# Refining a helical minibinder against an archaeal ferritin-like protein

The target is a ferritin-like diiron domain-containing protein from Archaea: MTNNNIIEKMNLALGWELRAINMYAHYSANVKGIHRLQLSPMFNTEMTESIEHADIVRKGIVQLGGIPVTERNVHQIIHTTNYKDMLNYSLETEAKAAEVYGELLEIIERSDEQDLYDSIEQIYLAELRSIEEIRLLVDD

The starting design is a minibinder of 72 residues: NAFDPGMTLDEVFALREELRDKANRAVRRIKKLAKRAGDGDDADAVERSMREIRSEVRRRVRELLRAFRRSQ

Predicted starting complex, target first:
């Protein structure tokens, strides 16, 4: 029963990571203008990080005896070519992911899953760094 | 090893790594001393001590990250 709560939260996190992969791939391809030179590679980097995070979370779910979700969550990815909109939507996505990982750490802390805790903590720290970097890009 | 509300995220990460490195060095020293002793009963006490060190560092890091989030 305790593992079911962890698995449920991990699947929520996985759903956000799968959505982030699609969103970042989309924005990388669609960003226009002078900012494309810097932002397209940045969005590709965020996509790659989300792939890595999804893999860690997926494997963790299997190790706990759960079934990882195979589809991203239902939150709509908003199409745009406006780079400021892309950055704000990216910031919102990273903030939601960080909230889920923060809550997950509190749940895992009450268990004996030390290796899982360490893995999720590393992801959480990466989310905090992404939020800070994107926030600096949004700020005029 | 105290959180400062003026810390940047980079400074928080550096403090976290410092705490982890210090803990890892302490654990390695304890393992080396226990290996010289060679006693199974001493080995159990050493394992408990290593778990306690790890647990204390995780508690400190968690409080550090919680304090950082509150300062946002």
């Amino acid at each position: 029963m305790t593992n079911n709560n962890i698995i449920e939260k991990m699947n929520l996190a996985l759903g956000w990571e799968l959505r982030a992969i699609n969103m970042y791939a989309h924005y990388s391809a669609n960003v226009k203008g002078i900012h494309r030179l810097q932002l397209s590679p940045m969005f590709n980097t965020e996509m790659t990080e989300s792939i890595e995070h999804a893999d860690i979370v997926r494997k963790g779910i299997v190790q706990l005896g759960g079934i990882p979700v195979t589809e991203r969550n239902v939150h709509q990815i908003i199409h745009t070519t406006n780079y400021k909109d892309m950055l704000n939507y990216s910031l919102e996505t990273e903030a939601k992911a960080a909230e889920v990982y923060g809550e997950l750490l509190e749940i895992i802390e009450r268990s004996d899953e030390q290796d899982l805790y360490d893995s999720i903590e590393q992801i959480y720290l990466a989310e905090l760094r992404s939020i800070e970097e994107i926030r600096l890009l949004v700020d005029d | 090893n105290a959180f400062d509300p003026g810390m940047t995220l980079d400074e928080v990460f550096a403090l976290r790594e410092e705490l982890r490195d210090k803990a890892n060095r302490a654990v390695r020293r304890i393992k080396k001393l226990a290996k010289r002793a060679g006693d199974g009963d001493d080995a159990d006490a050493v394992e408990r001590s290593m778990r306690e060190i790890r647990s204390e560092v995780r508690r400190r890091v968690r409080e550090l990250l919680r304090a950082f989030r509150r300062s946002q």

The site on the target is mostly helical. Y124, L125 and L128 form a hydrophobic patch, with charged residues such as E121, R129 and E132 nearby, and a polar loop runs from E109 to D112. Below, residues numbered up to 72 belong to the binder, and higher numbers to the target.

All structures and effects on binding here come from computation, not experiment. Each variant is made from the best design so far, called the reference, and compared with it.

## 1. L9F+R20F

Phenylalanines replace a leucine and an arginine in the binder's first helix. The starting design cannot be placed reliably on the target, so neither old residue has known partners. The predicted effect is neutral. The variant's placement is also uncertain, and the starting design remains the reference.

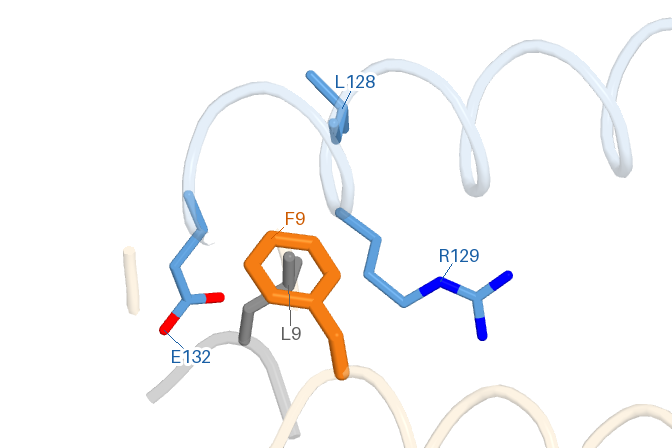
L9F near target L128, R129 and E132, with the old side chain in gray, the new one in orange and target residues in blue. The close-ups each come from a single predicted structure, whose polar contacts are dashed; the text follows the consensus of the predictions, so the two can differ.

## 2. D10Y

A bulky tyrosine replaces D10, a first-helix aspartate with no assignable contacts. Here the predicted effect is negative. With no dependable model of either complex, contacts cannot say why.

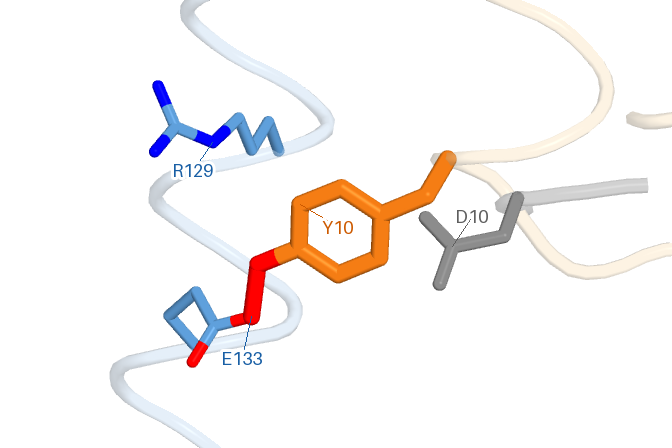
D10Y beside target R129 and E133.

## 3. L65S

In the second helix, L65, whose partners are likewise undefined, becomes a small, polar serine. This has a negative predicted effect. The binder still finds no clear position. Serine offers less hydrophobic surface and favors helices less than leucine, and either property might matter.

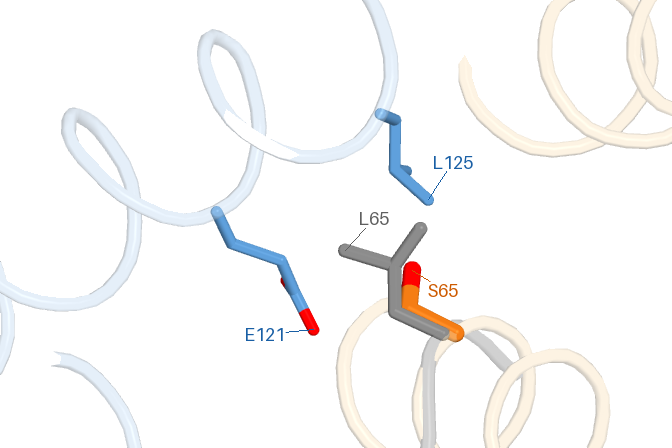
L65S near target E121 and L125, with the old binder laid onto the new pose.

## 4. D10S+F13Y

This variant removes the charge at D10 and adds a hydroxyl to F13, a turn away. Neither has established contacts. Together the changes have a negative predicted effect. The pose stays unresolved, so the cause is unknown, and both are dropped.

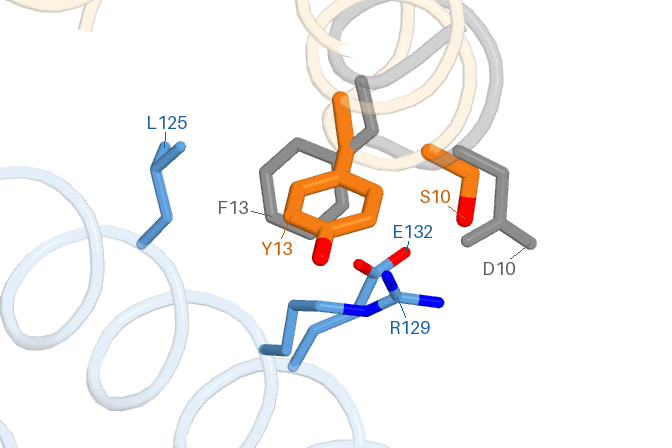
D10S+F13Y with target L125, R129 and E132.

## 5. R66D

An aspartate reverses the charge of R66, a second-helix arginine without defined partners. The predicted effect is strongly positive. The binder now adopts a credible pose, in which D66 hydrogen-bonds to target Y124. A carboxylate is a good acceptor for a tyrosine hydroxyl, and removing a positive charge may also help a helix crowded with arginines. This variant becomes the reference.

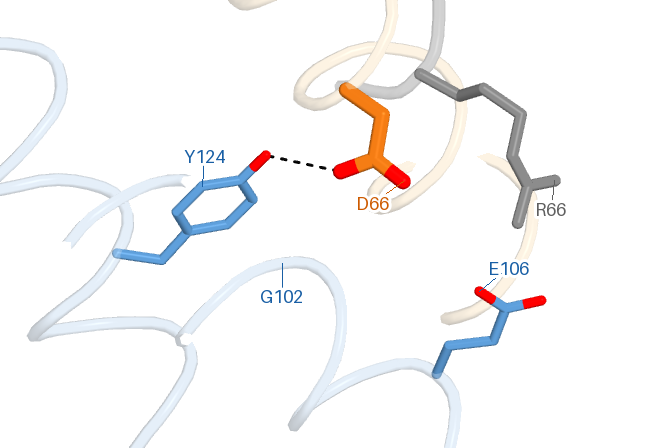
R66D among target G102, E106 and Y124.

## 6. D10R+Q72E

In the new reference, D10 forms a salt bridge with target R129, and the terminal Q72 hydrogen-bonds to target R135. They become arginine and glutamate, respectively. The predicted effect is negative and large, and the binder loses its defined position. Repulsion between R10 and target R129 is a plausible cause, though Q72E may contribute.

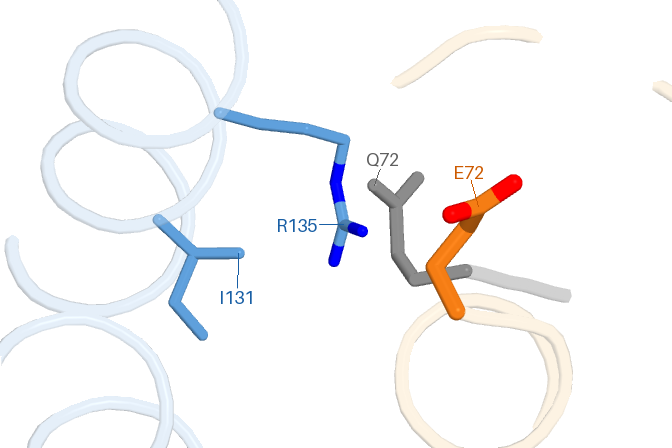
Q72E near target I131 and R135, with the variant laid onto the reference pose.

## 7. L65H

Histidine replaces L65, which nestles against target Y124, L125 and L128. A strongly negative predicted effect follows. The binder shifts, and H65 lies against target G102 and Y124, hydrogen-bonding to E106 and Y124. Polar contacts appear elsewhere too, including a salt bridge from binder R54 to target D118. They apparently cannot make up for position 65 leaving the target's leucines.

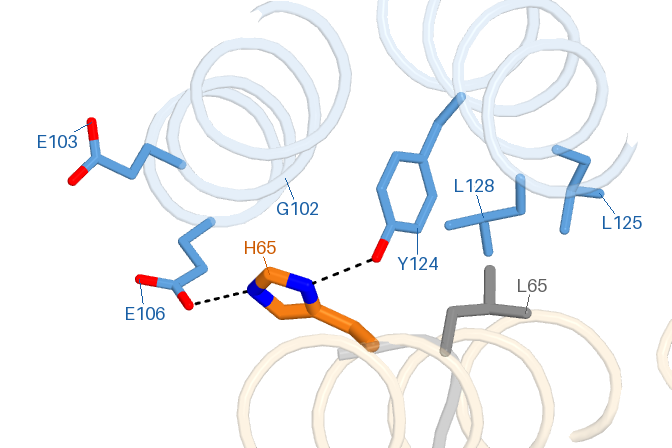
L65H with target G102, E106, Y124, L125 and L128.

## 8. L9Q+R59L

L9, which rests on target L128, R129 and E132, becomes glutamine, while R59, which leans on target E109, becomes leucine. The pair's predicted effect is strongly negative. No reliable pose survives. A polar amide may suit the surface around L128 poorly, and leucine removes a positive charge near E109, but these explanations cannot be separated.

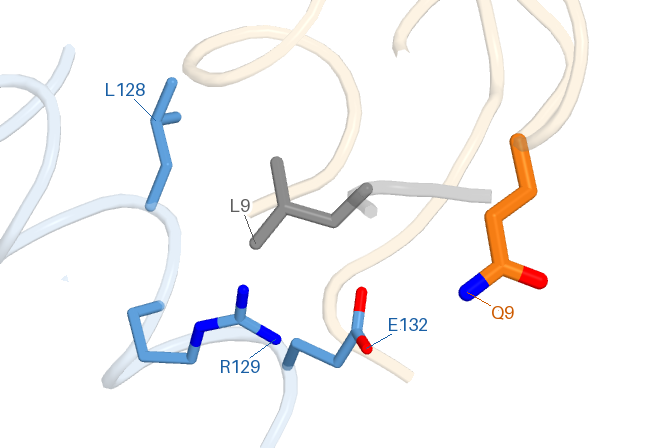
L9Q near target L128, R129 and E132, with the variant superimposed on the reference pose.

## 9. F68K

F68, in the second helix, has no lasting contact with the target and is changed to lysine. The predicted effect is sharply negative. K68 does not engage the target either, but other contacts rearrange: binder R16 and L65 both lose their packing against target L125. The phenylalanine may support the interface indirectly, perhaps by holding the binder's helices in register.

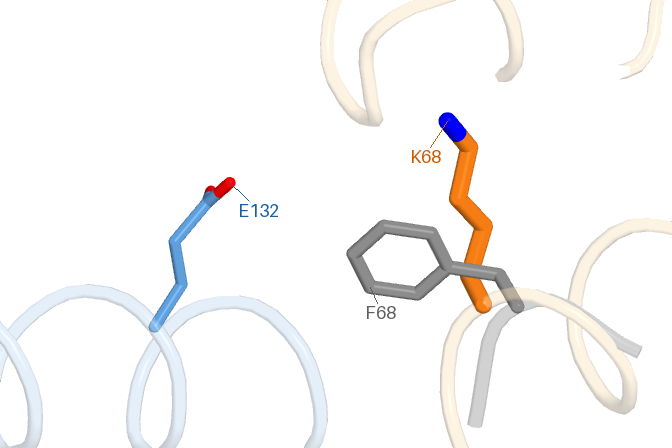
F68K with target E132.

## 10. V61K+R69K

Lysines replace V61, which only grazes target E121, and R69, which lies across target A98, E99, Y124 and L128 and hydrogen-bonds to Y124. This gives a large negative predicted effect, and the placement becomes uncertain. A charge at 61 could disturb the binder's own packing, or lysine could be a poor substitute at 69. This variant alone cannot tell which.

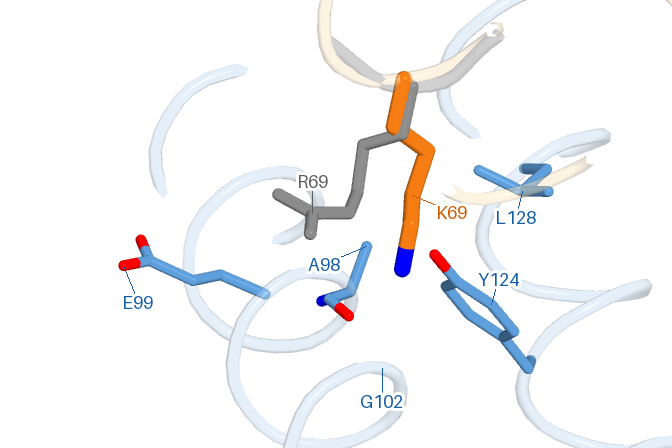
R69K near target A98, E99, Y124 and L128, with the variant laid onto the reference pose.

## 11. R28D+S55V

R28 in the first helix becomes aspartate, and S55 in the second becomes valine. Neither old residue touches the target consistently. The predicted effect is positive.

V55 now sits against target R110, probably using the hydrocarbon part of that side chain. Binder R51 gains a salt bridge to target D112 and a hydrogen bond to the R110 backbone, although it also approaches R110's positive charge. Binder R58 gives up some contacts, including a salt bridge to target D118. A better hold on the loop may explain the gain, but D28, though off the interface, could contribute. Both changes enter the reference.

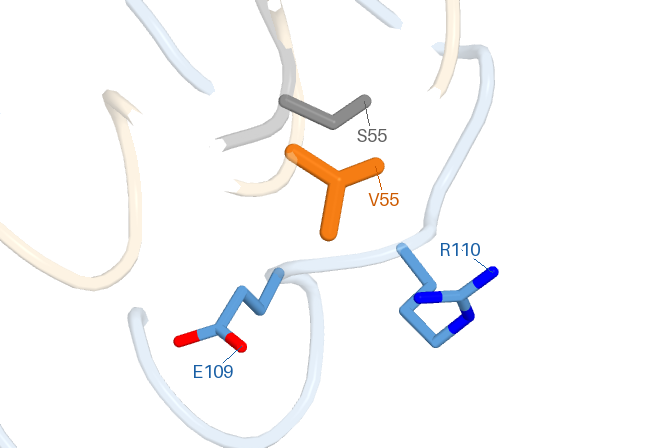
S55V beside target E109 and R110.

## 12. R20Y+V57A

Tyrosine replaces R20, which just brushes target E121, and alanine replaces V57, which has no regular target partner. The combination has a positive predicted effect. Y20 both presses against E121 and hydrogen-bonds to it, while A57 stays off the target. A rigid ring may present its hydrogen-bond donor more steadily than a flexible arginine, though alanine's preference for helices could also help. The reference takes on both changes.

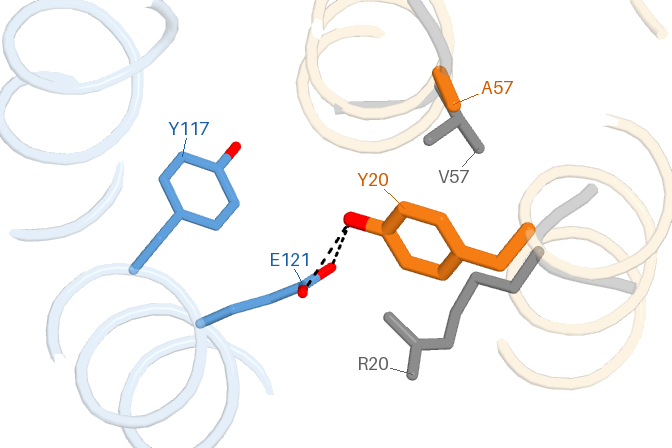
R20Y+V57A with target Y117 and E121.

## 13. F13M+R58I

F13, which contacts target L125, becomes methionine, and R58 becomes isoleucine. The arginine lies along target E109 and Y117 and hydrogen-bonds to Q114 and the backbone of E109 and S111. The predicted effect is negative.

M13 still meets L125, and I58 keeps the packing, but its side chain cannot form hydrogen bonds. Binder R51 also loses its bond to the backbone of target R110. Weaker anchoring at the loop is the likely cost, although R58I is not tested alone.

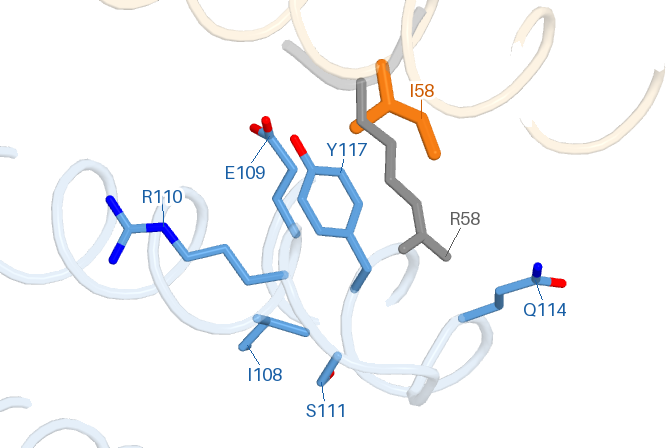
R58I among target E109, S111, Q114 and Y117.

## 14. L65V+R69W

L65 shrinks to valine and R69 becomes tryptophan. Both old residues touch target Y124 and L128, with L65 also reaching L125, and R69 reaching A98 and E99. The predicted effect is heavily negative. V65 retains only Y124, while W69 turns to target L128 and I131 and makes no hydrogen bond to Y124. The pair seems to cover the hydrophobic patch less well, even though both new residues are hydrophobic.

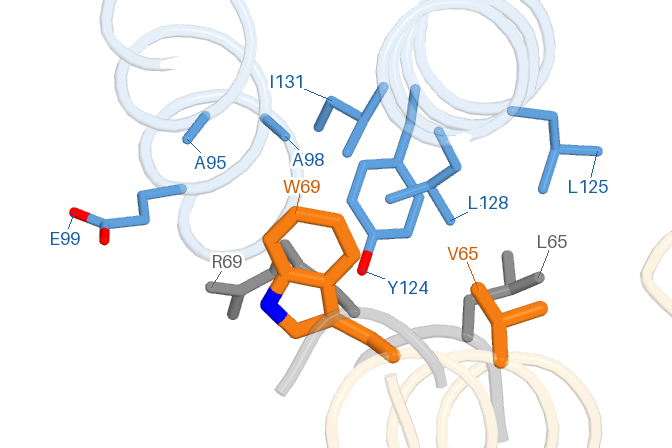
L65V+R69W with target A98, E99, Y124, L125, L128 and I131.

## 15. L9D+L65I

L9 and L65, which meet target L128 from different helices, become aspartate and isoleucine. Their joint predicted effect is strongly negative. D9 trades its packing for a salt bridge with target R129, and binder D10 loses its own bridge to that residue. I65 touches target E121, Y124 and L125. Neither position now reaches L128, which suggests that covering this leucine matters.

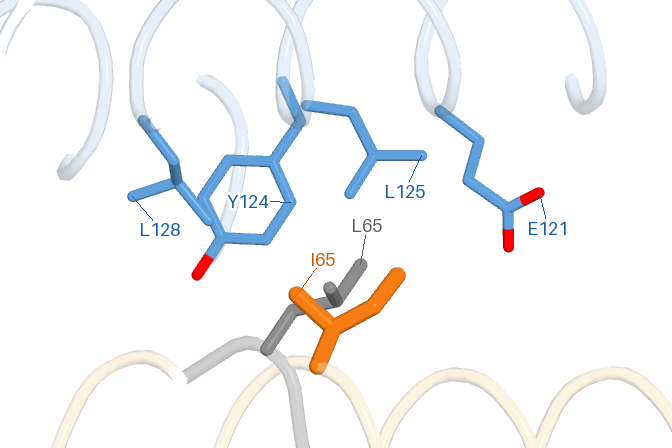
L65I against target E121, Y124, L125 and L128.

## 16. L9F+R69K

Phenylalanine replaces L9 beside target L128, R129 and E132, and lysine replaces R69, a hydrogen-bond partner of target Y124. The predicted effect is negligible, so the reference stays.

F9 covers target L125, L128 and R129 and has a backbone hydrogen bond with E132. K69 keeps A98 and L128 but loses E99 and Y124, while binder F68 moves onto L128. Both changes may be tolerated, or they may offset each other. This casts suspicion on V61K in variant 10, although the reference differed then.

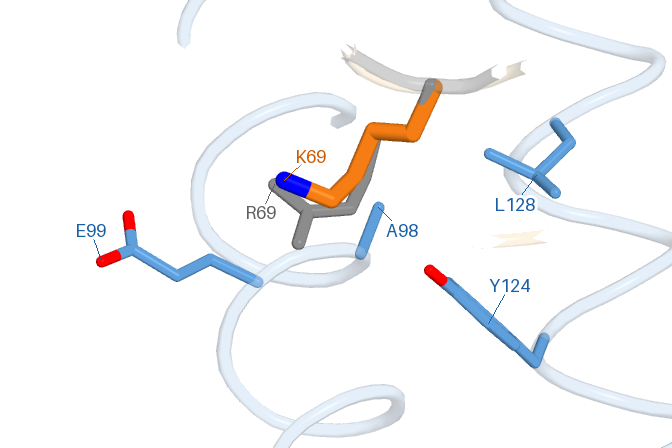
R69K with target A98, E99, Y124 and L128.

## 17. F13V+E52R

F13, lying on target L125, is shortened to valine, and E52, salt-bridged to target R110, becomes arginine. The predicted effect is close to nil. V13 only skims L125, and R52 has no stable target partner. The old contacts may be dispensable, or new packing by binder F68 on target L128 and binder Q72 on target I131 may compensate. Neither change is kept.

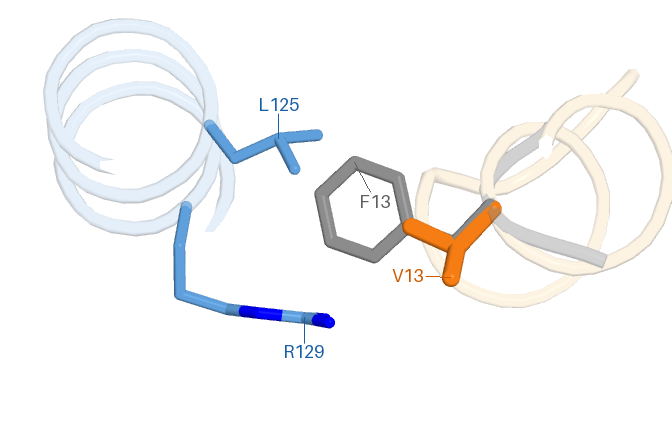
F13V near target L125 and R129.

## 18. D10M

Methionine replaces D10, the salt-bridge partner of target R129. This single change has a neutral predicted effect and is not adopted. M10 makes no persistent contact, while binder F13 now lies against R129. The bridge thus appears optional, perhaps because exposed charges are already well satisfied by water. Its loss alone probably does not explain variant 6.

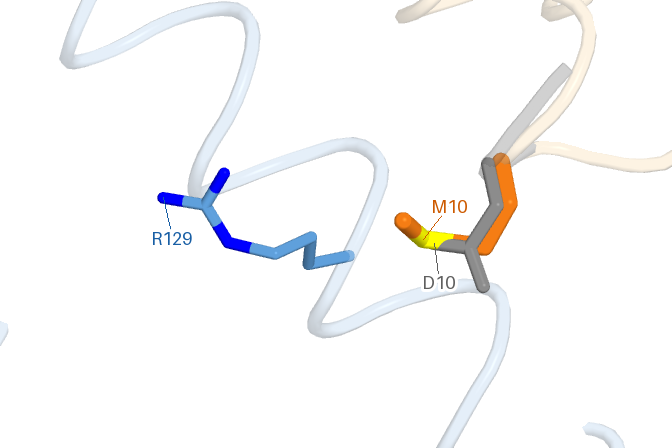
D10M beside target R129.

## 19. L65K+R69I

Lysine takes the place of L65 on the target's hydrophobic patch, and isoleucine that of R69, which spans target A98, E99, Y124 and L128. The predicted effect is negative by a wide margin.

K65 forms a salt bridge with target E121 and still touches Y124, but leaves L125 and L128. I69 scarcely reaches Y124 and L128, and binder D66 loses its hydrogen bond to Y124. A new charge pair seems a poor exchange for close packing here.

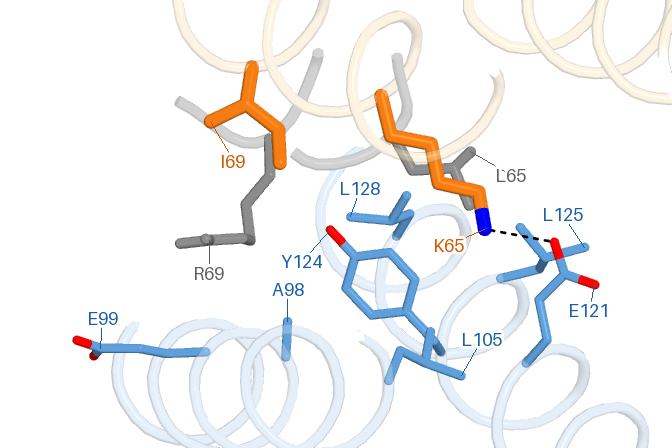
L65K+R69I with target A98, E99, E121, Y124, L125 and L128.

## The resulting design

The best design is variant 12, which carries R20Y+R28D+S55V+V57A+R66D. It has a well-defined modelled interface and is predicted to bind far better than the start.

Its sequence is: NAFDPGMTLDEVFALREELYDKANRAVDRIKKLAKRAGDGDDADAVERSMREIRVEARRRVRELLDAFRRSQ

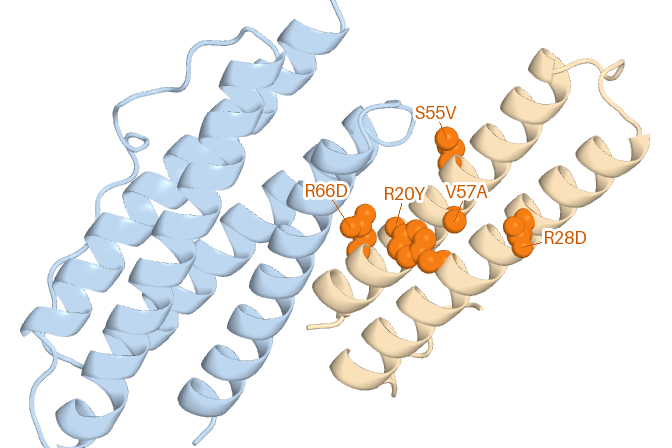
The whole final complex, with the target in pale blue, the binder in pale orange and side chains that differ from the start as orange spheres.

## What this target wants from a binder

The predictions favor close hydrophobic cover of target Y124, L125 and L128. Leucine is preferred at binder position 65: serine and histidine fare worse alone, as do valine, isoleucine and lysine in paired changes. Position 9 appears to want leucine or phenylalanine, and position 69 a long, flexible side chain, either arginine or possibly lysine. Beside them, aspartate at 66 accepts a hydrogen bond from target Y124 and gives the largest predicted gain.

Around this center, the favored design holds the target loop with R51, V55 and R58, combining nonpolar packing with hydrogen bonds to the backbone, and meets target E121 with Y20. The evidence for these positions comes from paired changes. The salt bridges from binder D10 and E52, and the ring of F13, seem more negotiable.

The predictions argue against polar or charged residues at 9 and 65, even when they create hydrogen bonds or salt bridges. They also disfavor lysine at 68 and, less certainly, lysine at 61, arginine at 10 and isoleucine at 58. Hydrophobic residues with little target contact, such as F68, are best kept, since they may hold the binding surface in shape.